# Recognition of a Phage Tail Assembly Protein by a Three-Helix Minibinder

The target is a phage tail assembly protein, or possibly one domain of it. Such proteins help build the tail that a phage uses to deliver its genome.

Target sequence: MAKLPDYLKFNHETGHCDITLSRPLKIAGVDVSVLRMREPTVADQEIASDMGGSDAAREIQTFANLCEQAPDDIRRLPLKDYKRLQSAYISFLD

The binder is an 87-residue helical minibinder.

Starting binder sequence: SAVSVARRMFREGLRAVPVPEEERRRIERVADRLFSYVRAAGFSQLVGTVFDYLYNFAERNGMKKVARAVERVYRRYERYLRRARAQ

Predicted structure:
């Protein structure tokens, strides 16, 4: 089993990954330092495939749904933290 | 597609690496799974993340020659993308 980065913490019993952000993101007046992404399902892939818009926009919406966040809050992430969400997503697929 | 090109480059780049067949088969199995899912979802911008994942997989498993090959393939893929965007 490959060792994952320290900013990703998977819980296979609950099907979540806790993603530590490099710095807090302010969401609705609250500092958020950890985003929780749920494991994508076949249904999530169908929804992503059926979405309109650019590949980037569809990915942001998918991550927003999996993390239960507004897509505009996902858009406000620093690129390095957005890459952490991408890593979590890919790690679920292995 | 960009994902199909990445997948082909990966397979070709790993073919000549002088490593045990078990190591090659392990990394190719993981790569095929990840590229297939990324293509199915239509998230071609995740190809770079797949290469990062494969590099780290090889590194953590002590597959140093494989890790170097993955890095070389990724650099080649990035050059391909730059040329494609310039046209």
């Amino acid at each position: 089993m490959a060792k994952l980065p320290d900013y990703l913490k998977f819980n296979h019993e609950t099907g979540h990954c806790d993603i530590t952000l490099s710095r807090p993101l302010k969401i609705a007046g609250v500092d958020v330092s950890v985003l929780r992404m749920r494991e994508p399902t076949v249904a999530d892939q169908e929804i992503a495939s059926d979405m309109g818009g650019s590949d980037a926009a569809r990915e942001i919406q998918t991550f927003a749904n999996l993390c239960e966040q507004a897509p505009d809050d996902i858009r406000r992430l620093p690129l390095k933290d957005y890459k952490r969400l991408q890593s979590a997503y890919i790690s679920f697929l292995d | 597609s960009a994902v199909s090109v990445a997948r082909r480059m990966f397979r070709e780049g790993l073919r000549a690496v002088p490593v045990p067949e078990e190591e090659r088969r392990r990394i190719e199995r993981v790569a095929d799974r990840l590229f297939s899912y990324v293509r199915a979802a239509g998230f071609s911008q995740l190809v770079g993340t797949v290469f990062d994942y494969l590099y780290n997989f090889a590194e953590r498993n002590g597959m140093k020659k494989v890790a170097r090959a993955v890095e070389r393939v990724y650099r080649r893929y990035e050059r391909y993308l730059r040329r494609a965007r310039a046209q």

Both the structures of the complexes and the verdicts on binding described here were computed; none was measured.

## The site and the starting interface

The target's site joins an apolar patch, centered on Tyr89, Ile90 and Leu93, to a polar rim that includes Asp55, Arg58, Glu59 and the terminal Asp94. The flexible N-terminus, Met1 to Lys3, lies at one edge.

In the starting binder, helix 2 supplied Arg33, which formed a salt bridge with target Asp94, and Leu34, which packed against Ile90 and Leu93. The loop after it carried Gly42 and Phe43. Helix 3 supplied Gln45, Leu46, Tyr53 and Arg60, among others. This was the first incumbent.

## The loop and the start of helix 3

The first design combined p.Gly42Phe, p.Phe43Ile and p.Gln45Ile, and the variant probably binds the target far worse than the incumbent, which stayed in place. In the incumbent, the backbone of loop residue Gly42 hydrogen-bonded to target Arg58, Phe43 packed among Ala48, Arg58, Glu59, Thr62 and Tyr89, and Gln45, on helix 3, hydrogen-bonded to Glu59 and to the backbone of Asp55. The variant's placement on the target could not be modelled reliably, so its new contacts are unknown. A bulky phenylalanine in place of glycine may have crowded the loop.

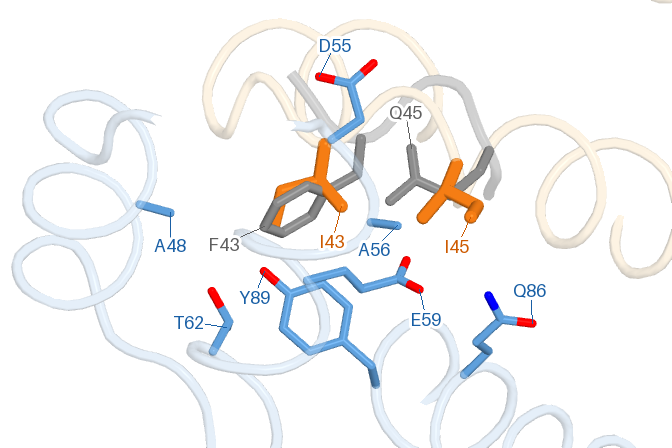
The substitutions p.Phe43Ile and p.Gln45Ile, with old side chains in gray, new ones in orange and target residues, including Glu59 and Tyr89, in blue. Each close-up shows one of several predicted models, with close polar atoms joined by dashes; the description keeps to bonds found in a majority of the models.

The next binder carried p.Phe43Tyr, p.Gln45Asn and p.Leu46Phe, and was predicted to underperform the incumbent by a wide margin; nothing was carried forward. Leu46, on helix 3, had packed against target Glu59, Gln86, Tyr89 and Ile90, beside the contacts of Phe43 and Gln45. Again no dependable pose emerged. The larger phenylalanine at 46 may have fitted poorly where leucine had been, but the three changes cannot be separated.

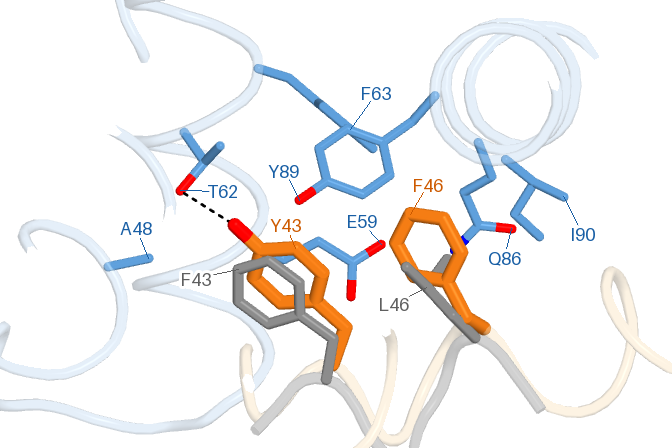
The substitutions p.Phe43Tyr and p.Leu46Phe near target residues Glu59, Thr62, Tyr89 and Ile90.

After p.Val38Tyr, p.Gly42Lys and p.Gln45His, the binder was expected to hold on to the target far more loosely than the incumbent did, and the incumbent was kept. Val38, on helix 2, had only grazed target Ile90, whereas Gly42 and Gln45 made the hydrogen bonds already described. The modelled complex was too uncertain to show what replaced them. Lysine at 42 would bring a positive charge toward target Arg58, a plausible source of repulsion.

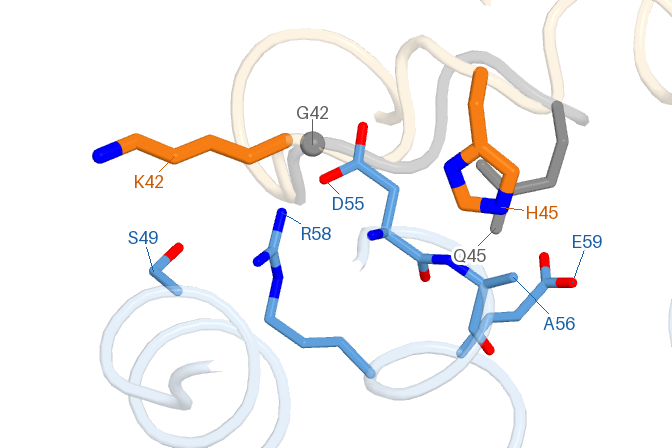
The substitutions p.Gln45His and p.Gly42Lys near target residues Asp55, Arg58 and Glu59.

The design with p.Val30Asn and p.Gln45Tyr probably binds the target far worse, so the incumbent again remained. Val30, on helix 2, had made only slight contact with target Asp94, while Gln45 was well engaged with Asp55 and Glu59. Tyrosine is much larger than glutamine and may have been hard to accommodate there. Without a trustworthy pose, that remains a conjecture.

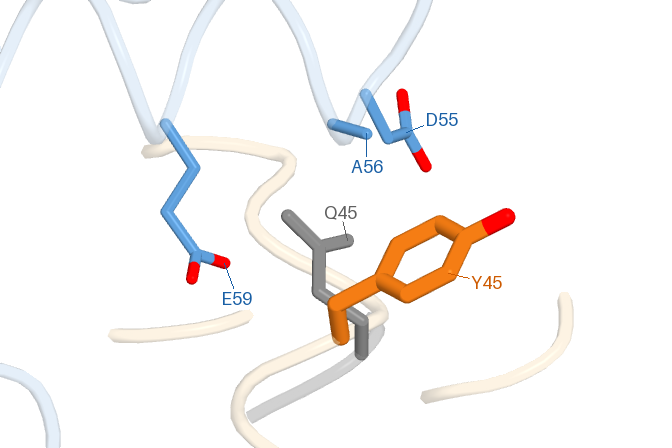
The substitution p.Gln45Tyr near target residues Asp55, Ala56 and Glu59.

## Along helix 3 toward the target's termini

The binder with p.Tyr53Thr, p.Arg60Tyr and p.Asn61Met was predicted to underperform the incumbent, which was retained. All three positions lie on helix 3. Tyr53 had packed on target Ile90, Ser91 and Asp94 and hydrogen-bonded to Asp94; Thr53 only brushed Ile90. Tyr60 kept its packing on Ala2 but lost contact with Lys3, and residue 61 had no steady contact either way. On helix 2, Leu34 lost its packing on Ile90 and Asp94, while Tyr37 gained contacts with Tyr89. The small threonine probably left much of tyrosine's contact surface unreplaced.

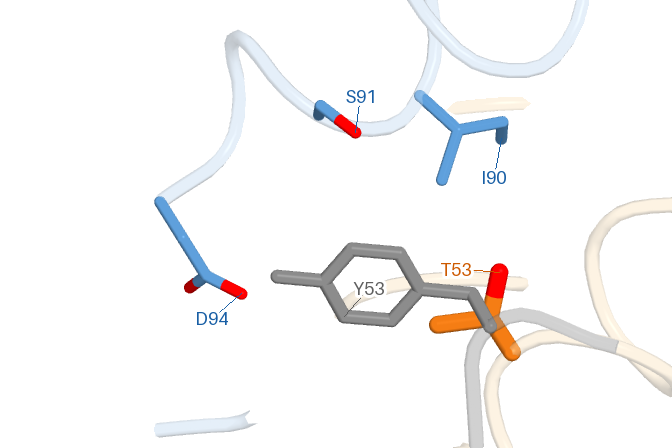
The substitution p.Tyr53Thr near target residues Ile90, Ser91 and Asp94.

After p.Leu46Lys, p.Phe57Leu and p.Asn61Lys, the binder was predicted to hold on to the target far more loosely than the incumbent, and none of the changes was kept. Leu46 had packed on target Glu59, Gln86, Tyr89 and Ile90, and Phe57, farther along helix 3, on Ala2; Asn61 had no steady contact. The variant gave no reliable pose. Putting a charged lysine beside Tyr89 and Ile90 was probably unfavorable, even with acidic Glu59 nearby.

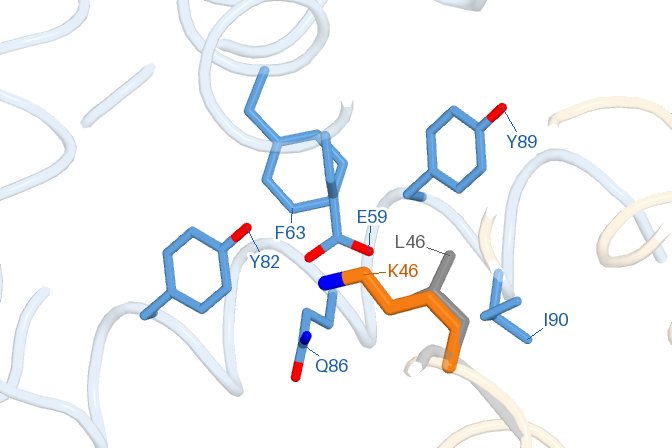
The substitution p.Leu46Lys, laid onto the earlier design's pose, near target residues Glu59, Gln86, Tyr89 and Ile90.

## Where helix 2 meets the apolar patch

The design combining p.Tyr37Lys, p.Phe43Ile and p.Tyr53Lys probably binds the target far worse, and the incumbent stood. Tyr37, on helix 2, had packed on target Leu93; Tyr53, on helix 3, had engaged Ile90, Ser91 and Asp94; and Phe43, in the loop, had touched Tyr89 and its neighbors. Where these side chains ended up could not be modelled with any assurance. Two lysines in place of aromatic residues probably cost apolar packing, although Asp94 might have attracted one of them.

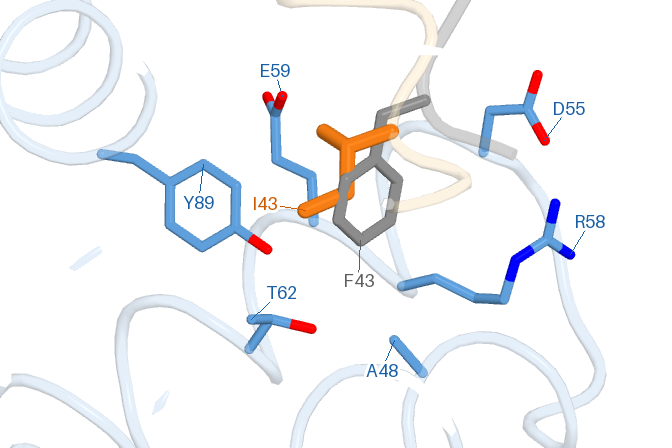
The substitution p.Phe43Ile near target residues Ala48, Arg58, Glu59, Thr62 and Tyr89.

The binder with p.Leu34Ala, p.Ala40Leu and p.Leu46Ile was predicted to fall far short of the incumbent, which did not change. On helix 2, Leu34 had packed on target Ile90, Leu93 and Asp94, but Ala34 made only faint contact with Leu93. Leu40 gained packing on target Gln45, in place of Ala40's backbone hydrogen bond to Ser49. On helix 3, Ile46 kept Gln86, Tyr89 and Ile90 but lost Glu59. Tyr37 gained contacts with Gln45 and Tyr89. The shortened side chain at 34 probably buried less apolar surface.

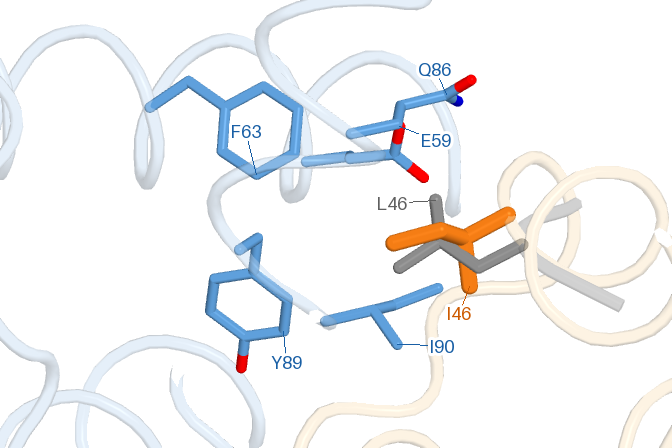
The substitution p.Leu46Ile near target residues Glu59, Gln86, Tyr89 and Ile90.

After p.Arg39Leu, p.Phe43Leu and p.Phe57Ser, the binder was expected to hold on to the target more tightly than the incumbent did. All three substitutions were carried forward in a new incumbent. Residue 39, on helix 2, had no steady contact before or after. Leu43 kept target Arg58, Glu59 and Tyr89 but gave up Ala48 and Thr62, and Ser57 lost Phe57's packing on Ala2. The binder's Gln45 lost its hydrogen bonds but gained packing on Ala56, and Ala40 now packed on target Gln45. These contacts do not clearly explain the gain, though Leu43 remained apolar beside Tyr89.

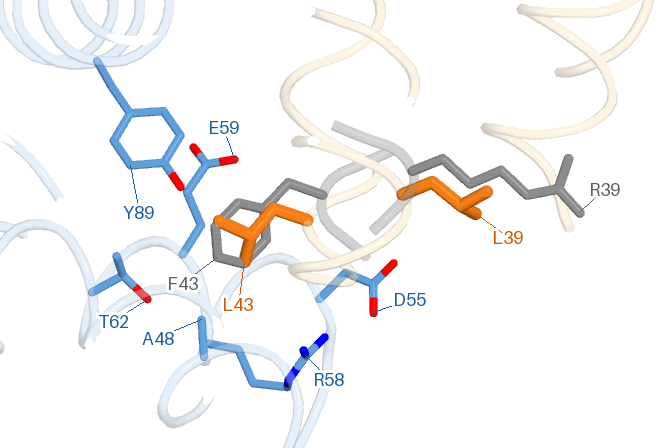
The substitutions p.Phe43Leu and p.Arg39Leu near target residues Arg58, Glu59 and Tyr89.

## The inner face of helix 2 and the loop

The p.Tyr37Ser and p.Ala40Gly variant probably binds the target worse than the new incumbent, which was kept. Both residues are on helix 2. Ser37 still packed on target Leu93 and added a hydrogen bond to target Gln45, whereas Gly40 lost Ala40's packing on that glutamine. Ala41 exchanged its backbone hydrogen bond to Arg58 for a backbone pairing with Ser49, and also packed on Gln45. With contacts both gained and lost, the model offers no clear reason for the decline.

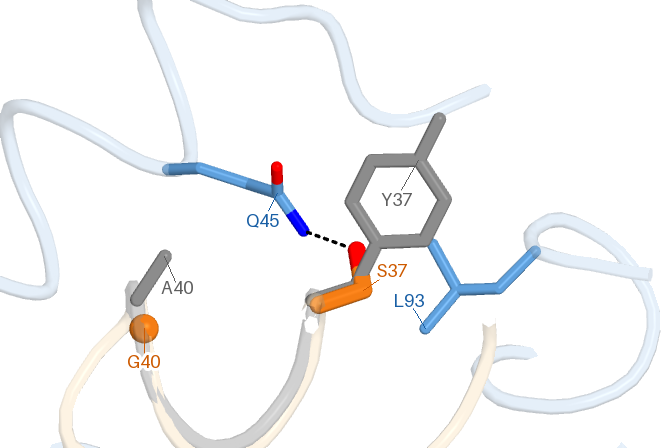
The substitutions p.Tyr37Ser and p.Ala40Gly near target residues Gln45 and Leu93.

The binder with p.Ala40Gln, p.Gly42Glu and p.Leu43Asn was predicted to underperform the incumbent severely, and nothing was adopted. Ala40 had packed on target Gln45, Gly42's backbone had hydrogen-bonded to Arg58, and Leu43 had packed on Arg58, Glu59 and Tyr89. No convincing arrangement of the new side chains was obtained. Polar asparagine is probably a poor substitute for leucine beside Tyr89, but the other two changes may have contributed.

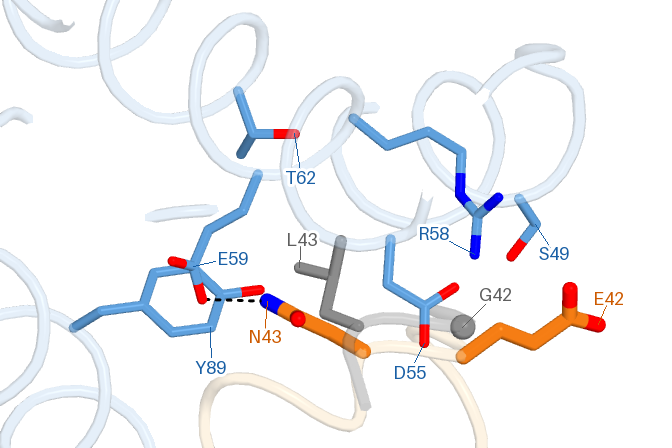
The substitutions p.Leu43Asn and p.Gly42Glu near target residues Arg58, Glu59 and Tyr89.

After p.Arg26Glu, p.Tyr37Gly and p.Gln45Leu, the binder was predicted to hold on to the target more tightly than the incumbent, and all three changes entered a new incumbent. Residue 26, on helix 2, had no steady contact in either design. Gly37 lost Tyr37's packing on target Leu93 but made a backbone hydrogen bond to target Gln45. On helix 3, Leu45 packed on Asp55 and Ala56 just as the binder's Gln45 had. Ala41 now packed on target Gln45 and paired with Ser49 through the backbone. Since residue 45 no longer made hydrogen bonds, an apolar leucine there probably cost little.

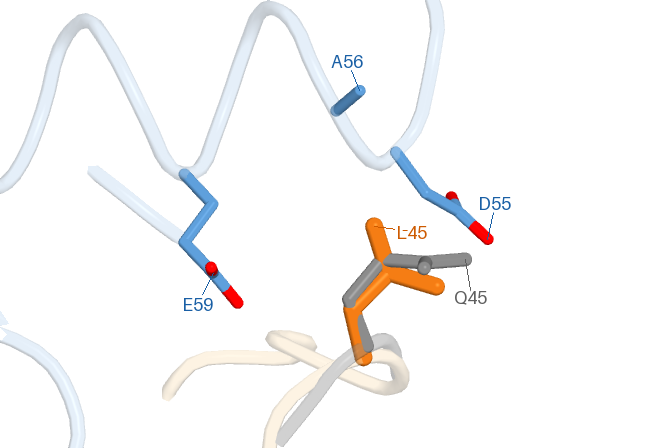
The substitution p.Gln45Leu near target residues Asp55, Ala56 and Glu59.

## Both ends of the interface

The design with p.Arg33Asn, p.Leu45Ala and p.Arg60Asn probably binds the target worse, so the incumbent was unchanged. Arg33, on helix 2, lost its salt bridge with target Asp94, leaving Asn33 in slight contact with Leu93. On helix 3, Ala45 no longer packed on Asp55 and Ala56, and Asn60 only skimmed Lys3, on which Arg60 had packed. Loss of a charge pair and of side-chain bulk plausibly weakened the complex, but their shares cannot be separated.

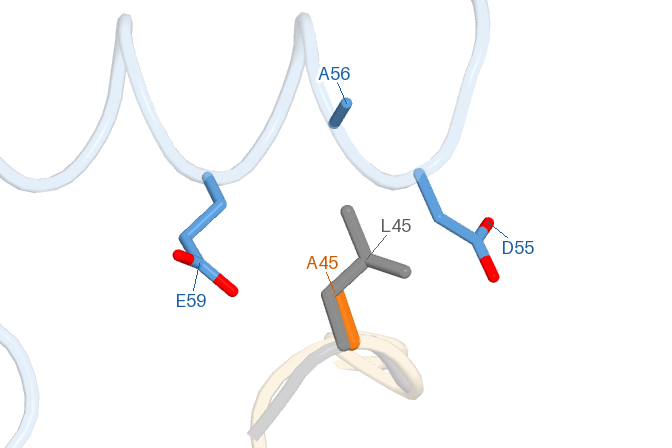
The substitution p.Leu45Ala near target residues Asp55, Ala56 and Glu59.

The binder with p.Ser44Pro and p.Arg60Tyr was predicted to outperform the incumbent, and both substitutions were carried forward. At the start of helix 3, Ser44 had hydrogen-bonded to target Asp55; Pro44 packed on it instead. Farther along, Tyr60 packed on Lys3 as Arg60 had. Leu43 also gained packing on Arg58 and Thr62. Replacing arginine with an uncharged aromatic residue may have relieved repulsion with Lys3, though proline's contribution cannot be isolated.

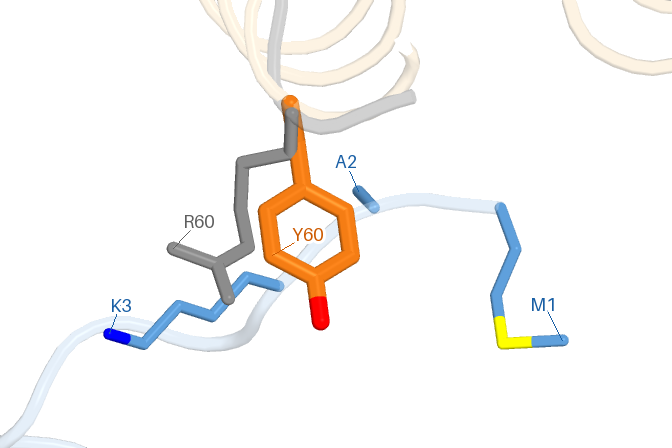
The substitution p.Arg60Tyr near target residues Met1, Ala2 and Lys3.

After p.Ala40Glu and p.Leu43Val, the binder was expected to hold on to the target more loosely than the incumbent, which remained in place. Residue 40 made only light contact with target Gln45 and Ser49 in both designs. Val43 kept its packing on Glu59 but lost Arg58, Thr62 and Tyr89, and Ala41 lost its backbone pairing with Ser49. Valine's shorter side chain probably reached less of the surface that leucine had covered.

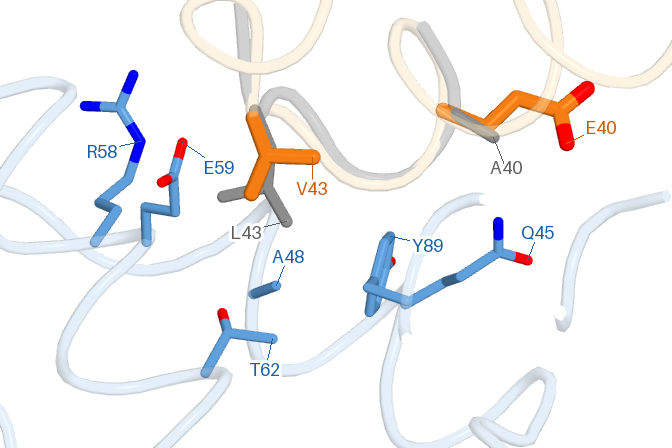
The substitutions p.Leu43Val and p.Ala40Glu near target residues Gln45, Arg58, Glu59 and Tyr89.

The p.Arg33Gln and p.Leu46Ala variant probably binds the target worse, and the incumbent was retained. Gln33 replaced the salt bridge to target Asp94 with marginal contact. Ala46 lost leucine's packing on Glu59, Gln86, Tyr89 and Ile90, leaving a backbone hydrogen bond to Glu59. New contacts from Leu45 and Thr49 to Gln86, and from Thr49 to Ser87, apparently did not compensate. Loss of charge at 33 and of apolar bulk at 46 are both plausible causes.

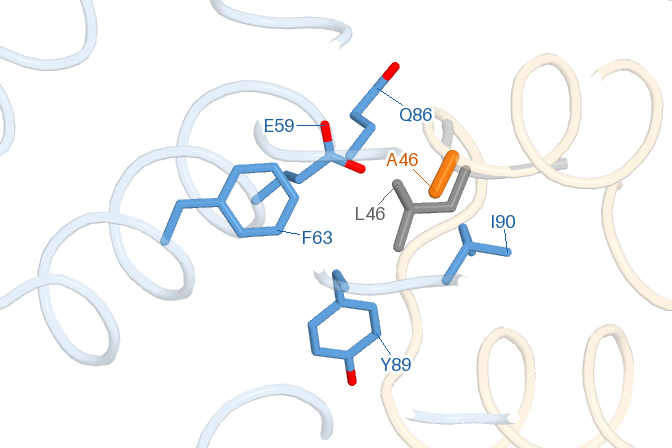
The substitution p.Leu46Ala near target residues Glu59, Gln86, Tyr89 and Ile90.

The binder with p.Gly42Thr, p.Pro44Ser and p.Tyr53Phe was predicted to underperform the incumbent, and its changes were not adopted. Thr42 kept the backbone hydrogen bond to target Arg58 and added packing on Arg58 and Ser49. Ser44 exchanged proline's packing on Asp55 for a hydrogen bond. Phe53 still packed on Ala2, Ile90, Ser91 and Asp94, but without the hydroxyl group it lost Tyr53's hydrogen bond to Asp94. That loss may have mattered, although the other changes could also have contributed.

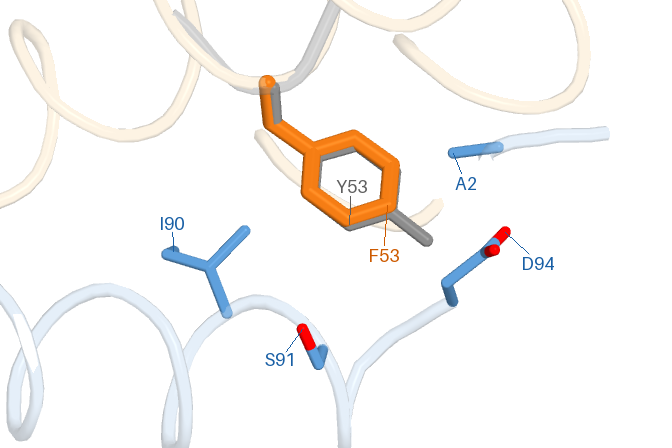
The substitution p.Tyr53Phe near target residues Ala2, Ile90, Ser91 and Asp94.

## The assembled interface

The overall best was therefore the incumbent that had gained Pro44 and Tyr60. It also carried Glu26, Gly37, Leu39, Leu43, Leu45 and Ser57, and was predicted to bind far better than the starting binder.

Final binder sequence: SAVSVARRMFREGLRAVPVPEEERREIERVADRLFSGVLAAGLPLLVGTVFDYLYNSAEYNGMKKVARAVERVYRRYERYLRRARAQ

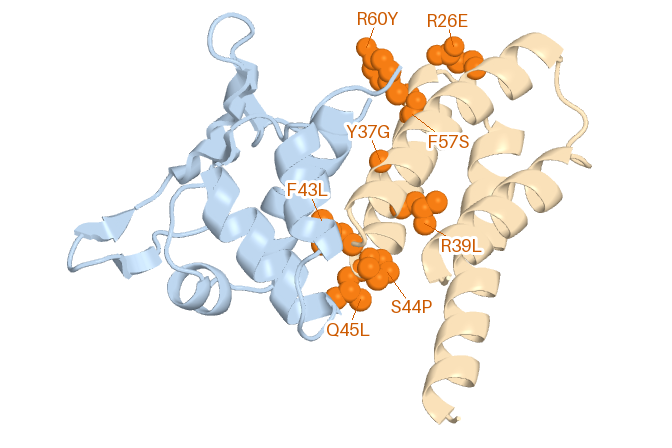
The whole final complex, with the target in pale blue, the binder in pale orange and the side chains that differ from the start as orange spheres.

## What this target wants from a binder

The predictions favor an apolar core facing target Tyr89, Ile90 and Leu93. Leucine is the favored side chain at binder positions 34, 43 and 46. Every replacement tried for Leu46, whether larger, smaller, branched or charged, accompanied a predicted loss. At 43, leucine was favored over the valine and asparagine that later replaced it. Leucine also suited 45 once Leu43 was present, whereas alanine there lost contact.

At the C-terminal edge, the predictions favor Arg33 for its charge pairing with Asp94, and Tyr53 for combining packing with a hydrogen bond to the same residue. Near Lys3, tyrosine at 60 appears suitable, but it was also present in a losing design, so its benefit is uncertain. The same caution applies to Pro44 beside Asp55.

Where helix 2 meets the loop, small residues are favored: Ala40 and Gly42 were never replaced without a predicted loss. Gly37 was accepted, while serine and lysine there appeared only in losing designs.

What to avoid, on these predictions, is charge or polarity against the apolar patch, bulk at 42, and shortened side chains at 34, 45 or 46. Because every design changed several residues at once, these remain preferences to test rather than isolated effects.